Student: The target is the phosphomevalonate dehydratase small subunit, with this sequence: MEIKGRSISKGIVEGEALVSHKPISFLGGVNKEGIVVDRESDIYGKSIKDRILVFPTGKGSTVGSYVIYALGRKGILKGIVNRECEPIVATGAILGRIPLVDNIDISKIETGDWVVLDGDKGIVKIYKRD

The starting nanobody is: QVQLQESGGGLVQAGGSLRLSCAASGSLPGILKMGWYRQAPGKQRELVAAITNTDIELYANSVKGRFTISRDNAANTVYLQMNSLKPEDTAVYYCNVERQITSDGTAKYWGQGTQVTVSS

Here is the predicted structure of the unmutated complex.
């Protein structure tokens, strides 16, 4: 299945989807190893490393842009799909060279699906793992 | 109330080093990050470095590779090791703490600042 969205940050990556149905705060929500440590998160304890992180939108402190940047530069956060990207996540992804496509119906993506994220064309290809 | 005490500023020759420290006291639950901002005359205050409660180190591009942030959790103290200093690093350096106060809201606390002057 292929979905056309909006290109926010360039680059092409692929990997297994990790889907959160709740907004994510990067300041305080993810540690330096890429583990989700926010106990209120629906993906608490999961690792974002080597996955395409799928979530509706970001929230929280504008310092979150710096956290996203740092995680991108370390190769921990490699790709993002949003329903609607907000400026904190967009800025962090662009500066951190993390491919990002938004305006995606994320209900079409399940954790464990294989995702090809084309941030250059704004395209998300989804391969289901039923 | 959070109270912040900076130390370690001063005058140094270009290429030299300084170590800033900041001790936090008072009501400290919910700390999200501790770090340093700086402000040069006529410029806006900018992030220099911070360390989060999840141990992520954050650096401005202009200081990356030269400055190192660290902390002592037992003493609620954050340090900024500043190496290979340049005249462009001349500024007042402010300790900063950001705390979670509600599920979606934070508060920022500031020290009084310590002057760093780098001469050529």
């Amino acid at each position: 299945m292929e979905i056309k969205g909006r290109s926010i940050s360039k680059g092409i990556v692929e990997g297994e989807a990790l889907v959160s149905h709740k907004p994510i705060s990067f300041l305080g929500g993810v540690n330096k190893e890429g583990i989700v440590v926010d106990r209120e998160s629906d993906i608490y304890g999961k690792s974002i490393k080597d996955r395409i992180l799928v979530f509706p939108t970001g929230k929280g402190s504008t310092v979150g842009s710096y956290v996203i940047y740092a995680l991108g530069r370390k190769g921990i956060l490699k790709g993002i799909v949003n329903r609607e990207c907000e400026p904190i996540v967009a800025t962090g992804a662009i500066l951190g060279r993390i491919p990002l496509v938004d305006n995606i119906d994320i209900s079409k993506i399940e954790t464990g699906d294989w995702v090809v994220l084309d941030g250059d064309k704004g395209i998300v290809k989804i391969y289901k793992r039923d | 109330q959070v109270q912040l005490q900076e130390s370690g500023g001063g005058l140094v020759q270009a290429g030299g080093s300084l170590r800033l420290s900041c001790a936090a006291s008072g009501s400290l639950p919910g700390i999200l990050k501790m770090g340093w901002y700086r402000q040069a005359p006529g410029k806006q205050r900018e992030l220099v470095a911070a360390i989060t409660n999840t141990d992520i180190e954050l650096y401005a591009n202009s200081v990356k590779g030269r400055f190192t942030i660290s902390r002592d959790n037992a003493a609620n103290t954050v340090y900024l090791q500043m190496n290979s200093l340049k005249p462009e690093d001349t500024a007042v350096y402010y300790c900063n703490v950001e705390r979670q106060i509600t599920s979606d809201g934070t508060a920022k606390y500031w020290g009084q600042g310590t002057q760093v002057t780098v001469s050529s």

Tutor: Every structure and binding effect here is computed rather than measured.

Student: Numbering each chain sequentially, what comes of changing the binder's L to I at position 32 and T to R at position 52?

Tutor: The mutant underperforms badly in silico. In the starting design, L32 in CDR1 and T52 in CDR2 both rest against the target's L27, but the mutant has no reliable placement. A long, charged arginine may fit poorly beside that leucine, though either substitution could contribute. The starting design remains the current lead.

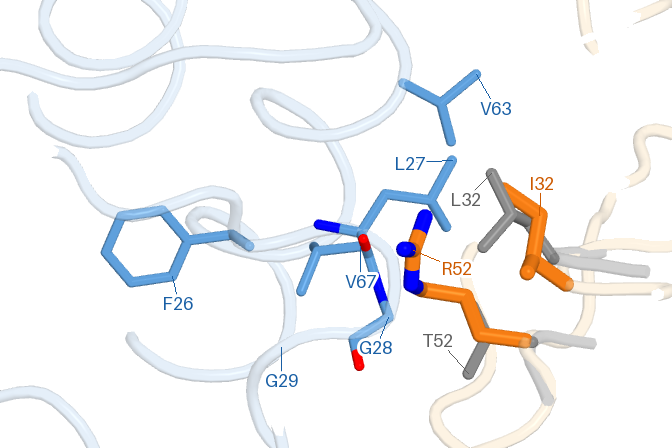
L to I at position 32 and T to R at position 52, laid onto the earlier pose, with old side chains gray, new ones orange and target residues, including L27, G28 and V63, blue. These views use one predicted model apiece and draw its polar contacts as dashes; a bond that most other predictions lack is treated as absent in the text.

Student: What about D to S at position 55 with I to V at position 56?

Tutor: That pair is predicted to weaken binding and is dropped. In CDR2, D55 touches the target's K32, and I56 touches its N31 and K32. Both replacements are smaller, so they may leave this patch poorly covered, but the mutant's position is too uncertain to tell.

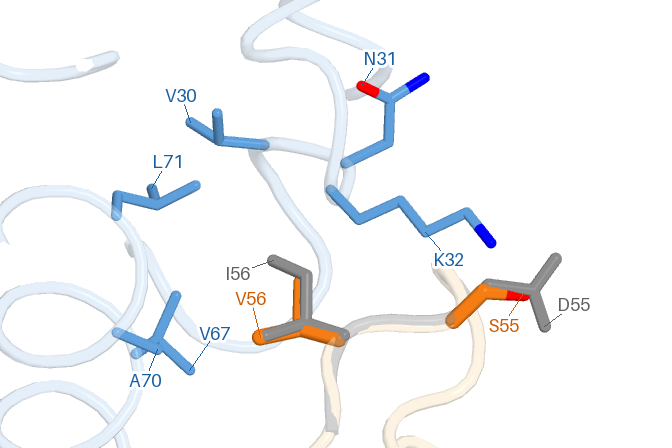
D to S at position 55 and I to V at position 56, near target N31 and K32.

Student: And I to F at position 56 with Q to K at position 100?

Tutor: This mutant outperforms the starting design in silico and becomes the current lead. F56 keeps the contacts with target N31 and K32 and also reaches V67, A70 and L71 on a target helix, a nonpolar surface that suits an aromatic ring. In CDR3, Q100 has no lasting partner, whereas K100 forms a salt bridge with target E40.

Elsewhere, the binder's D55 leaves target K32, its N61 loses a hydrogen bond to target Y69, and its K64 no longer sits near the like-charged target R73. This comparison alone cannot divide the credit between the substitutions.

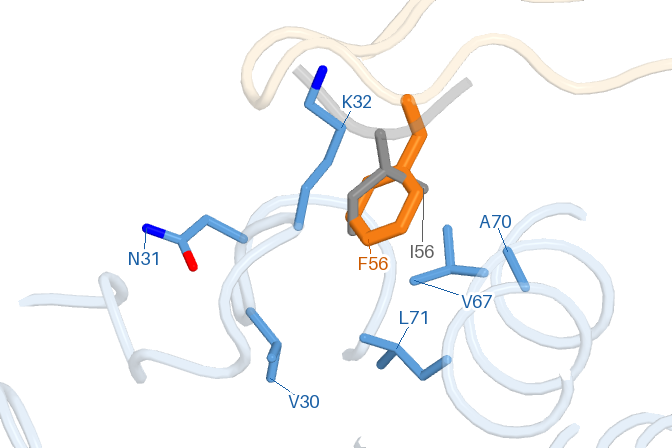
I to F at position 56, with target N31, K32, V67, A70 and L71.

Student: How does L to I at position 32 do alone?

Tutor: It is less likely to bind than the current lead, by the model, so leucine stays. I32 still meets target L27 and adds G28, but the binder's T54 loses its own contact with G28, and its E98 loses a hydrogen bond to target S61. Isoleucine branches closer to the backbone, which may nudge the interface out of alignment.

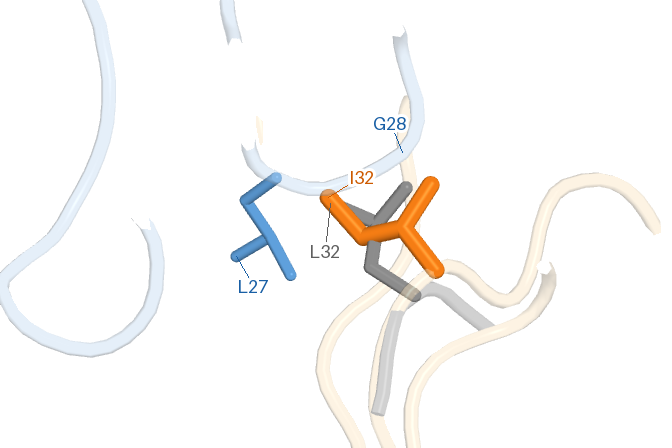
L to I at position 32, beside target L27 and G28.

Student: What happens with Y to W at position 59 and S to G at position 103?

Tutor: They are predicted to be tolerated, with no clear gain, and the current lead is unchanged. Y59 in CDR2 only grazes target Y66, as S103 in CDR3 does target E40 and K59. Neither replacement holds a contact, while the binder's D104 settles against target K59. Such marginal contacts probably contribute little here.

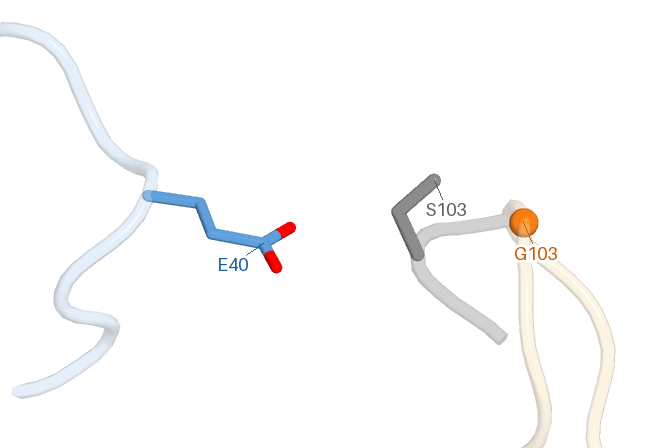
S to G at position 103, near target E40.

Student: What about F to H at position 56 with S to Y at position 103?

Tutor: The combination is predicted to be severely damaging, and no dependable complex emerges. Histidine is smaller and more polar than phenylalanine, so it may be a poor partner for target V67, A70 and L71. Tyrosine also adds bulk where serine just brushes target E40 and K59. Neither is kept.

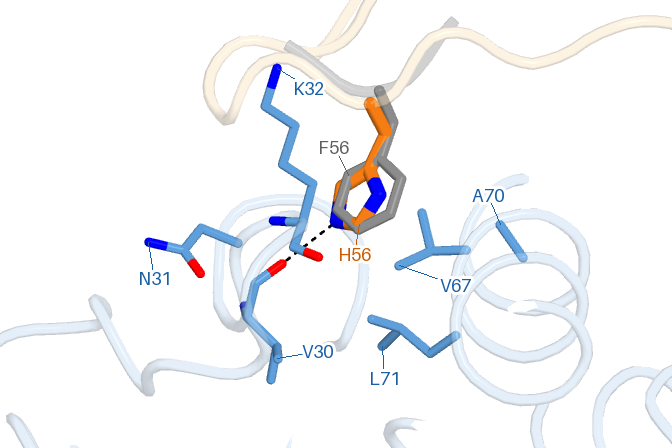
F to H at position 56, facing target N31, K32, V67, A70 and L71.

Student: And K to Q at position 108?

Tutor: It is predicted to strengthen binding greatly, and Q108 joins F56 and K100 in the current lead. Neither lysine nor glutamine at this CDR3 position makes a persistent contact with the target. The substitution removes a positive charge, but the contacts do not explain the gain.

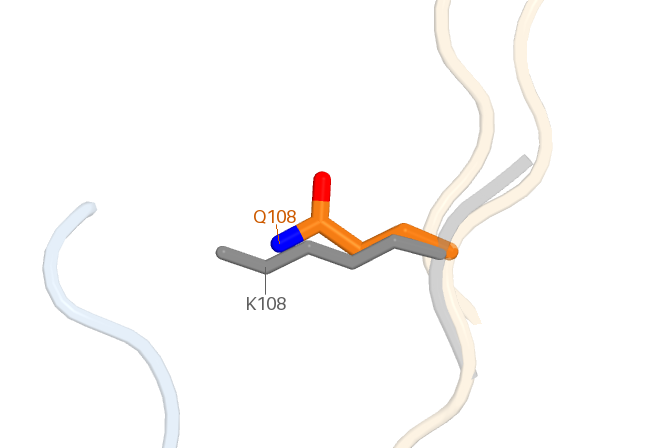
K to Q at position 108, with no target residue close enough to draw.

Student: How do L to K at position 32 and N to V at position 53 fare?

Tutor: By the model, this mutant is far less likely to bind, and it is set aside. L32 lies against target L27, and N53 in CDR2 skims target G28; after the substitutions, the binder cannot be placed with confidence. Putting a charge into a contact between leucines is a plausible cause, although the valine may also matter.

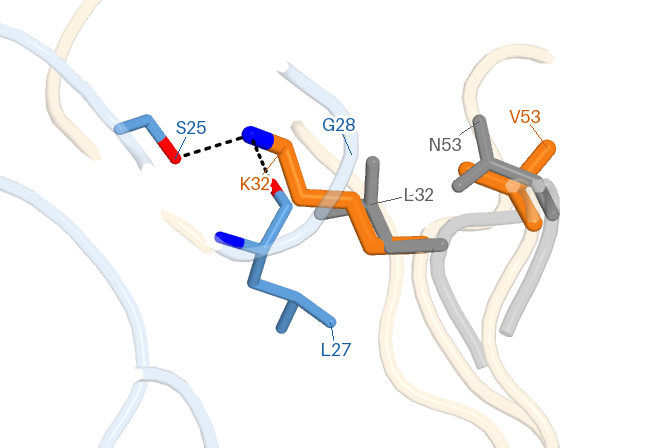
L to K at position 32 and N to V at position 53, with target S25, L27 and G28.

Student: What does K to I at position 33 do?

Tutor: It is predicted to weaken binding sharply, so the current lead stands. K33 in CDR1 lies against target L27 and V63. Those nonpolar neighbors might seem to invite isoleucine, yet the mutant finds no convincing binding position. Perhaps a rigid, branched side chain cannot fit where flexible lysine can.

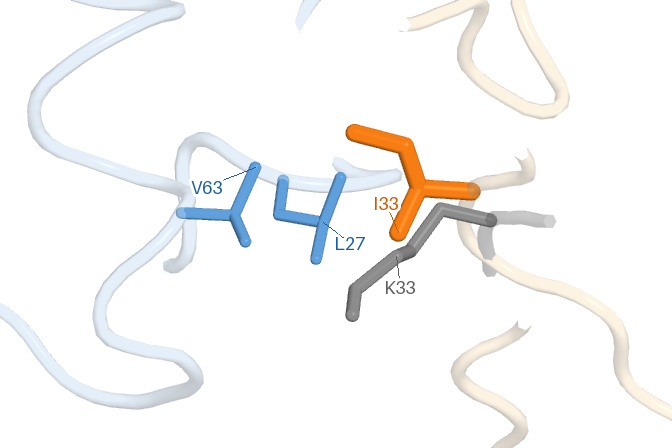
K to I at position 33, beside target L27 and V63.

Student: What about F to I at position 56 with K to Q at position 100?

Tutor: Restoring these starting residues makes the mutant underperform the current lead by a wide margin in silico. I56 holds target N31 and K32 but not V67, A70 or L71, and Q100 gives up the salt bridge to target E40. The binder's K33 also loses target L27, and its S103 loses a backbone hydrogen bond to target K59. New contacts from binder T54, D55 and L58 to target V30, K32 and V67, respectively, apparently do not compensate.

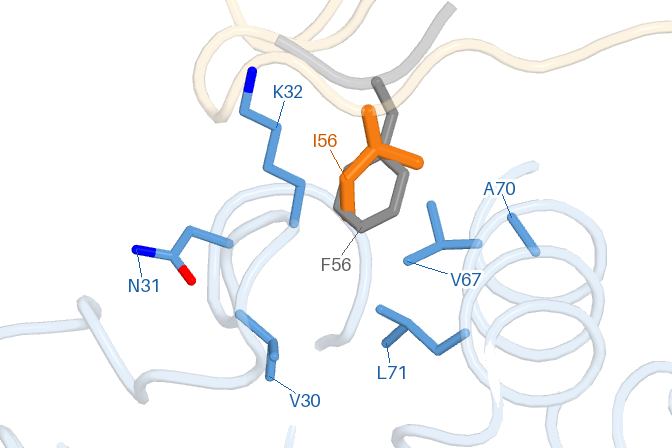
F to I at position 56, among target N31, K32, V67, A70 and L71.

Student: And L to M at position 58 with E to Q at position 98?

Tutor: Together they are predicted to be very damaging, leaving no trustworthy arrangement of the complex. In the current lead, which stays, L58 in CDR2 leans on target Y66 and E98 in CDR3 hydrogen-bonds to target S61. Methionine is floppier than leucine, and glutamine is generally a weaker hydrogen bond acceptor than glutamate. Either difference could be responsible.

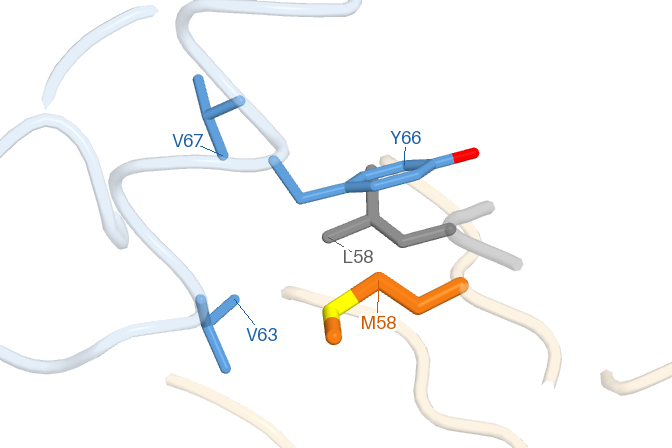
L to M at position 58, with target V63, Y66 and V67.

Student: What happens with F to I at position 56 by itself?

Tutor: It underperforms heavily in silico, so phenylalanine is retained. Position 56 again loses target V67, A70 and L71, although binder L58 picks up V67 and binder K64 hydrogen-bonds to target Y69. With K100 still present, this isolates the value of F56. The likely reason is that its ring spans the gap between the target's loop and helix.

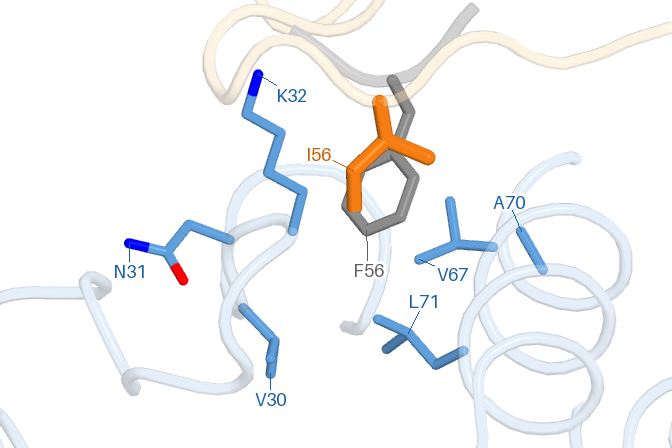
F to I at position 56, with target V30, N31, K32, V67, A70 and L71.

Student: How about T to V at position 54 and K to S at position 100?

Tutor: Binding is predicted to weaken greatly, and neither is carried forward. T54 in CDR2 sits against target G28 and N31, and valine swaps its hydroxyl for a methyl beside that polar loop. Serine cannot reproduce the salt bridge from K100 to target E40. Both could hurt, but the mutant has no reliable pose to inspect.

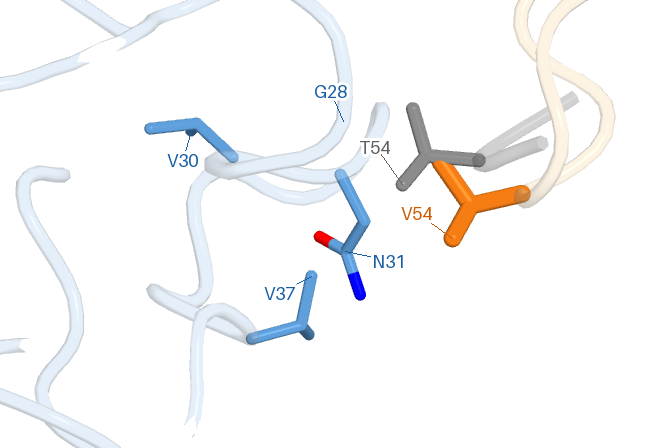
T to V at position 54, near target G28, V30, N31 and V37.

Student: And T to E at position 54 with E to L at position 98?

Tutor: This mutant is much less likely to bind, by the model, and is discarded. Its placement is unresolved, so the reasons are inferences. Glutamate may crowd target G28 and N31 where threonine fits, and leucine's side chain cannot make the hydrogen bond to target S61.

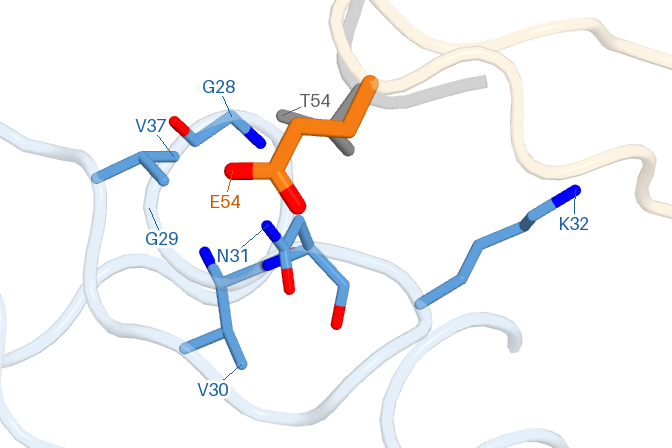
T to E at position 54, laid onto the earlier pose near target G28, V30 and N31.

Student: What comes of K to S at position 33 with F to I at position 56?

Tutor: In silico it strongly underperforms the current lead. The short S33 hardly reaches target L27 and V63, and I56 loses the target helix, while binder L58 gains target V67. Since I56 is very damaging alone in the predictions, this says little about serine.

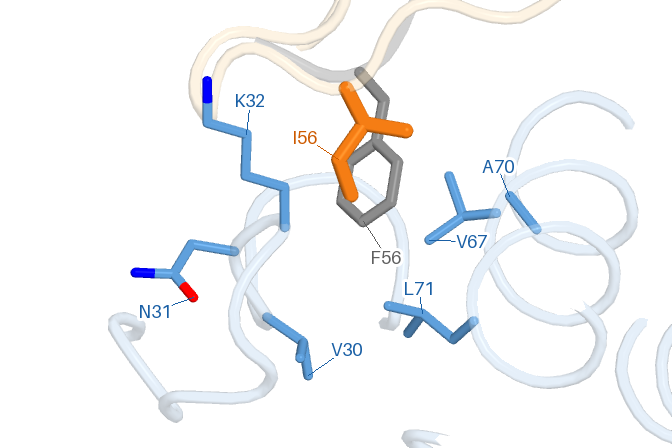
F to I at position 56, beside target N31, K32, V67, A70 and L71.

Student: What about F to I at position 56 with A to E at position 107?

Tutor: This pair is also predicted to be highly damaging and is not kept. Position 107 in CDR3 has no stable target partner as either residue. I56 touches only target N31 and K32, while binder T54, D55 and L58 gain target V30, K32 and V67. Losing the ring is probably enough to explain the outcome.

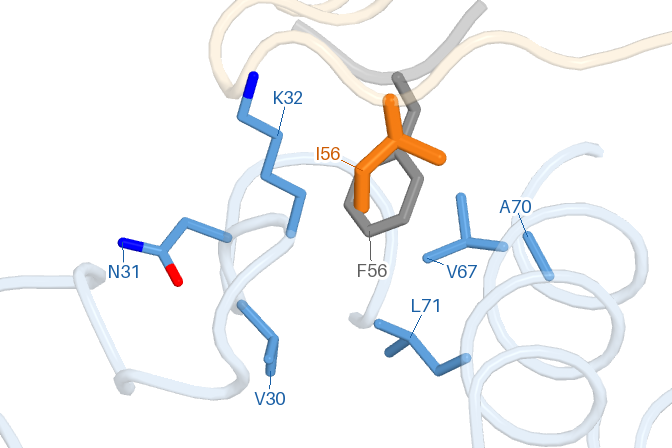
F to I at position 56, shown with target N31, K32, V67, A70 and L71.

Student: And K to S at position 33 with T to S at position 102?

Tutor: The pair is predicted to be advantageous, and both enter the current lead. S33 only brushes target L27 and V63, where lysine makes fuller contact, but binder A50 now meets V63 and binder E98 meets L27. A smaller residue may let these neighbors close in. Position 102 in CDR3 holds no contact before or after, though an effect on the loop cannot be excluded.

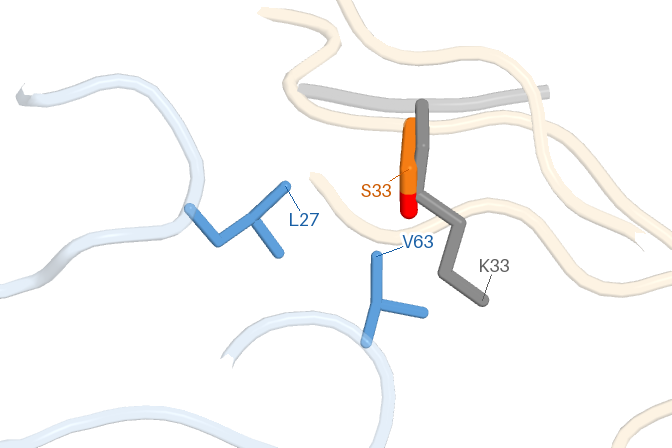
K to S at position 33, next to target L27 and V63.

Student: Which design comes out best overall?

Tutor: That one, which far outperforms the starting design in silico and has a confidently modelled interface. It carries K to S at position 33, I to F at position 56, Q to K at position 100, T to S at position 102 and K to Q at position 108.

Its sequence is: QVQLQESGGGLVQAGGSLRLSCAASGSLPGILSMGWYRQAPGKQRELVAAITNTDFELYANSVKGRFTISRDNAANTVYLQMNSLKPEDTAVYYCNVERKISSDGTAQYWGQGTQVTVSS

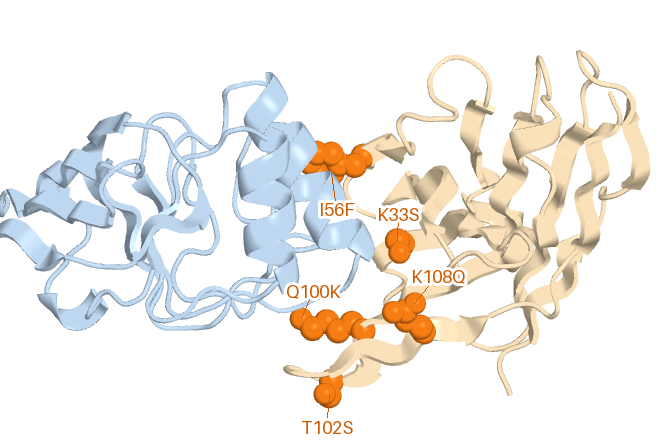
The whole final complex, with the target pale blue, the binder pale orange and side chains that differ from the start as orange spheres.

Student: So what does this target want from a binder?

Tutor: The predictions most clearly favor a large, nonpolar ring at binder position 56, reaching from target N31 and K32 to V67, A70 and L71. Around it, the favored design has L32 and T52 on target L27, T54 on target G28 and N31, A50 on target V63, and L58 and framework L47 on target Y66. Its E98 hydrogen-bonds to target S61, and its K100 forms salt bridges with target D38 and E40, though neither is tested alone.

The predictions also favor glutamine over lysine at position 108, for reasons the contacts do not reveal, and a small serine at 33 together with serine at 102. They argue against isoleucine at 32, 33 or 56. More tentatively, since the evidence comes from paired substitutions, they disfavor adding charge at 32, 52 or 54, placing histidine at 56, and removing the charge at 98 or 100.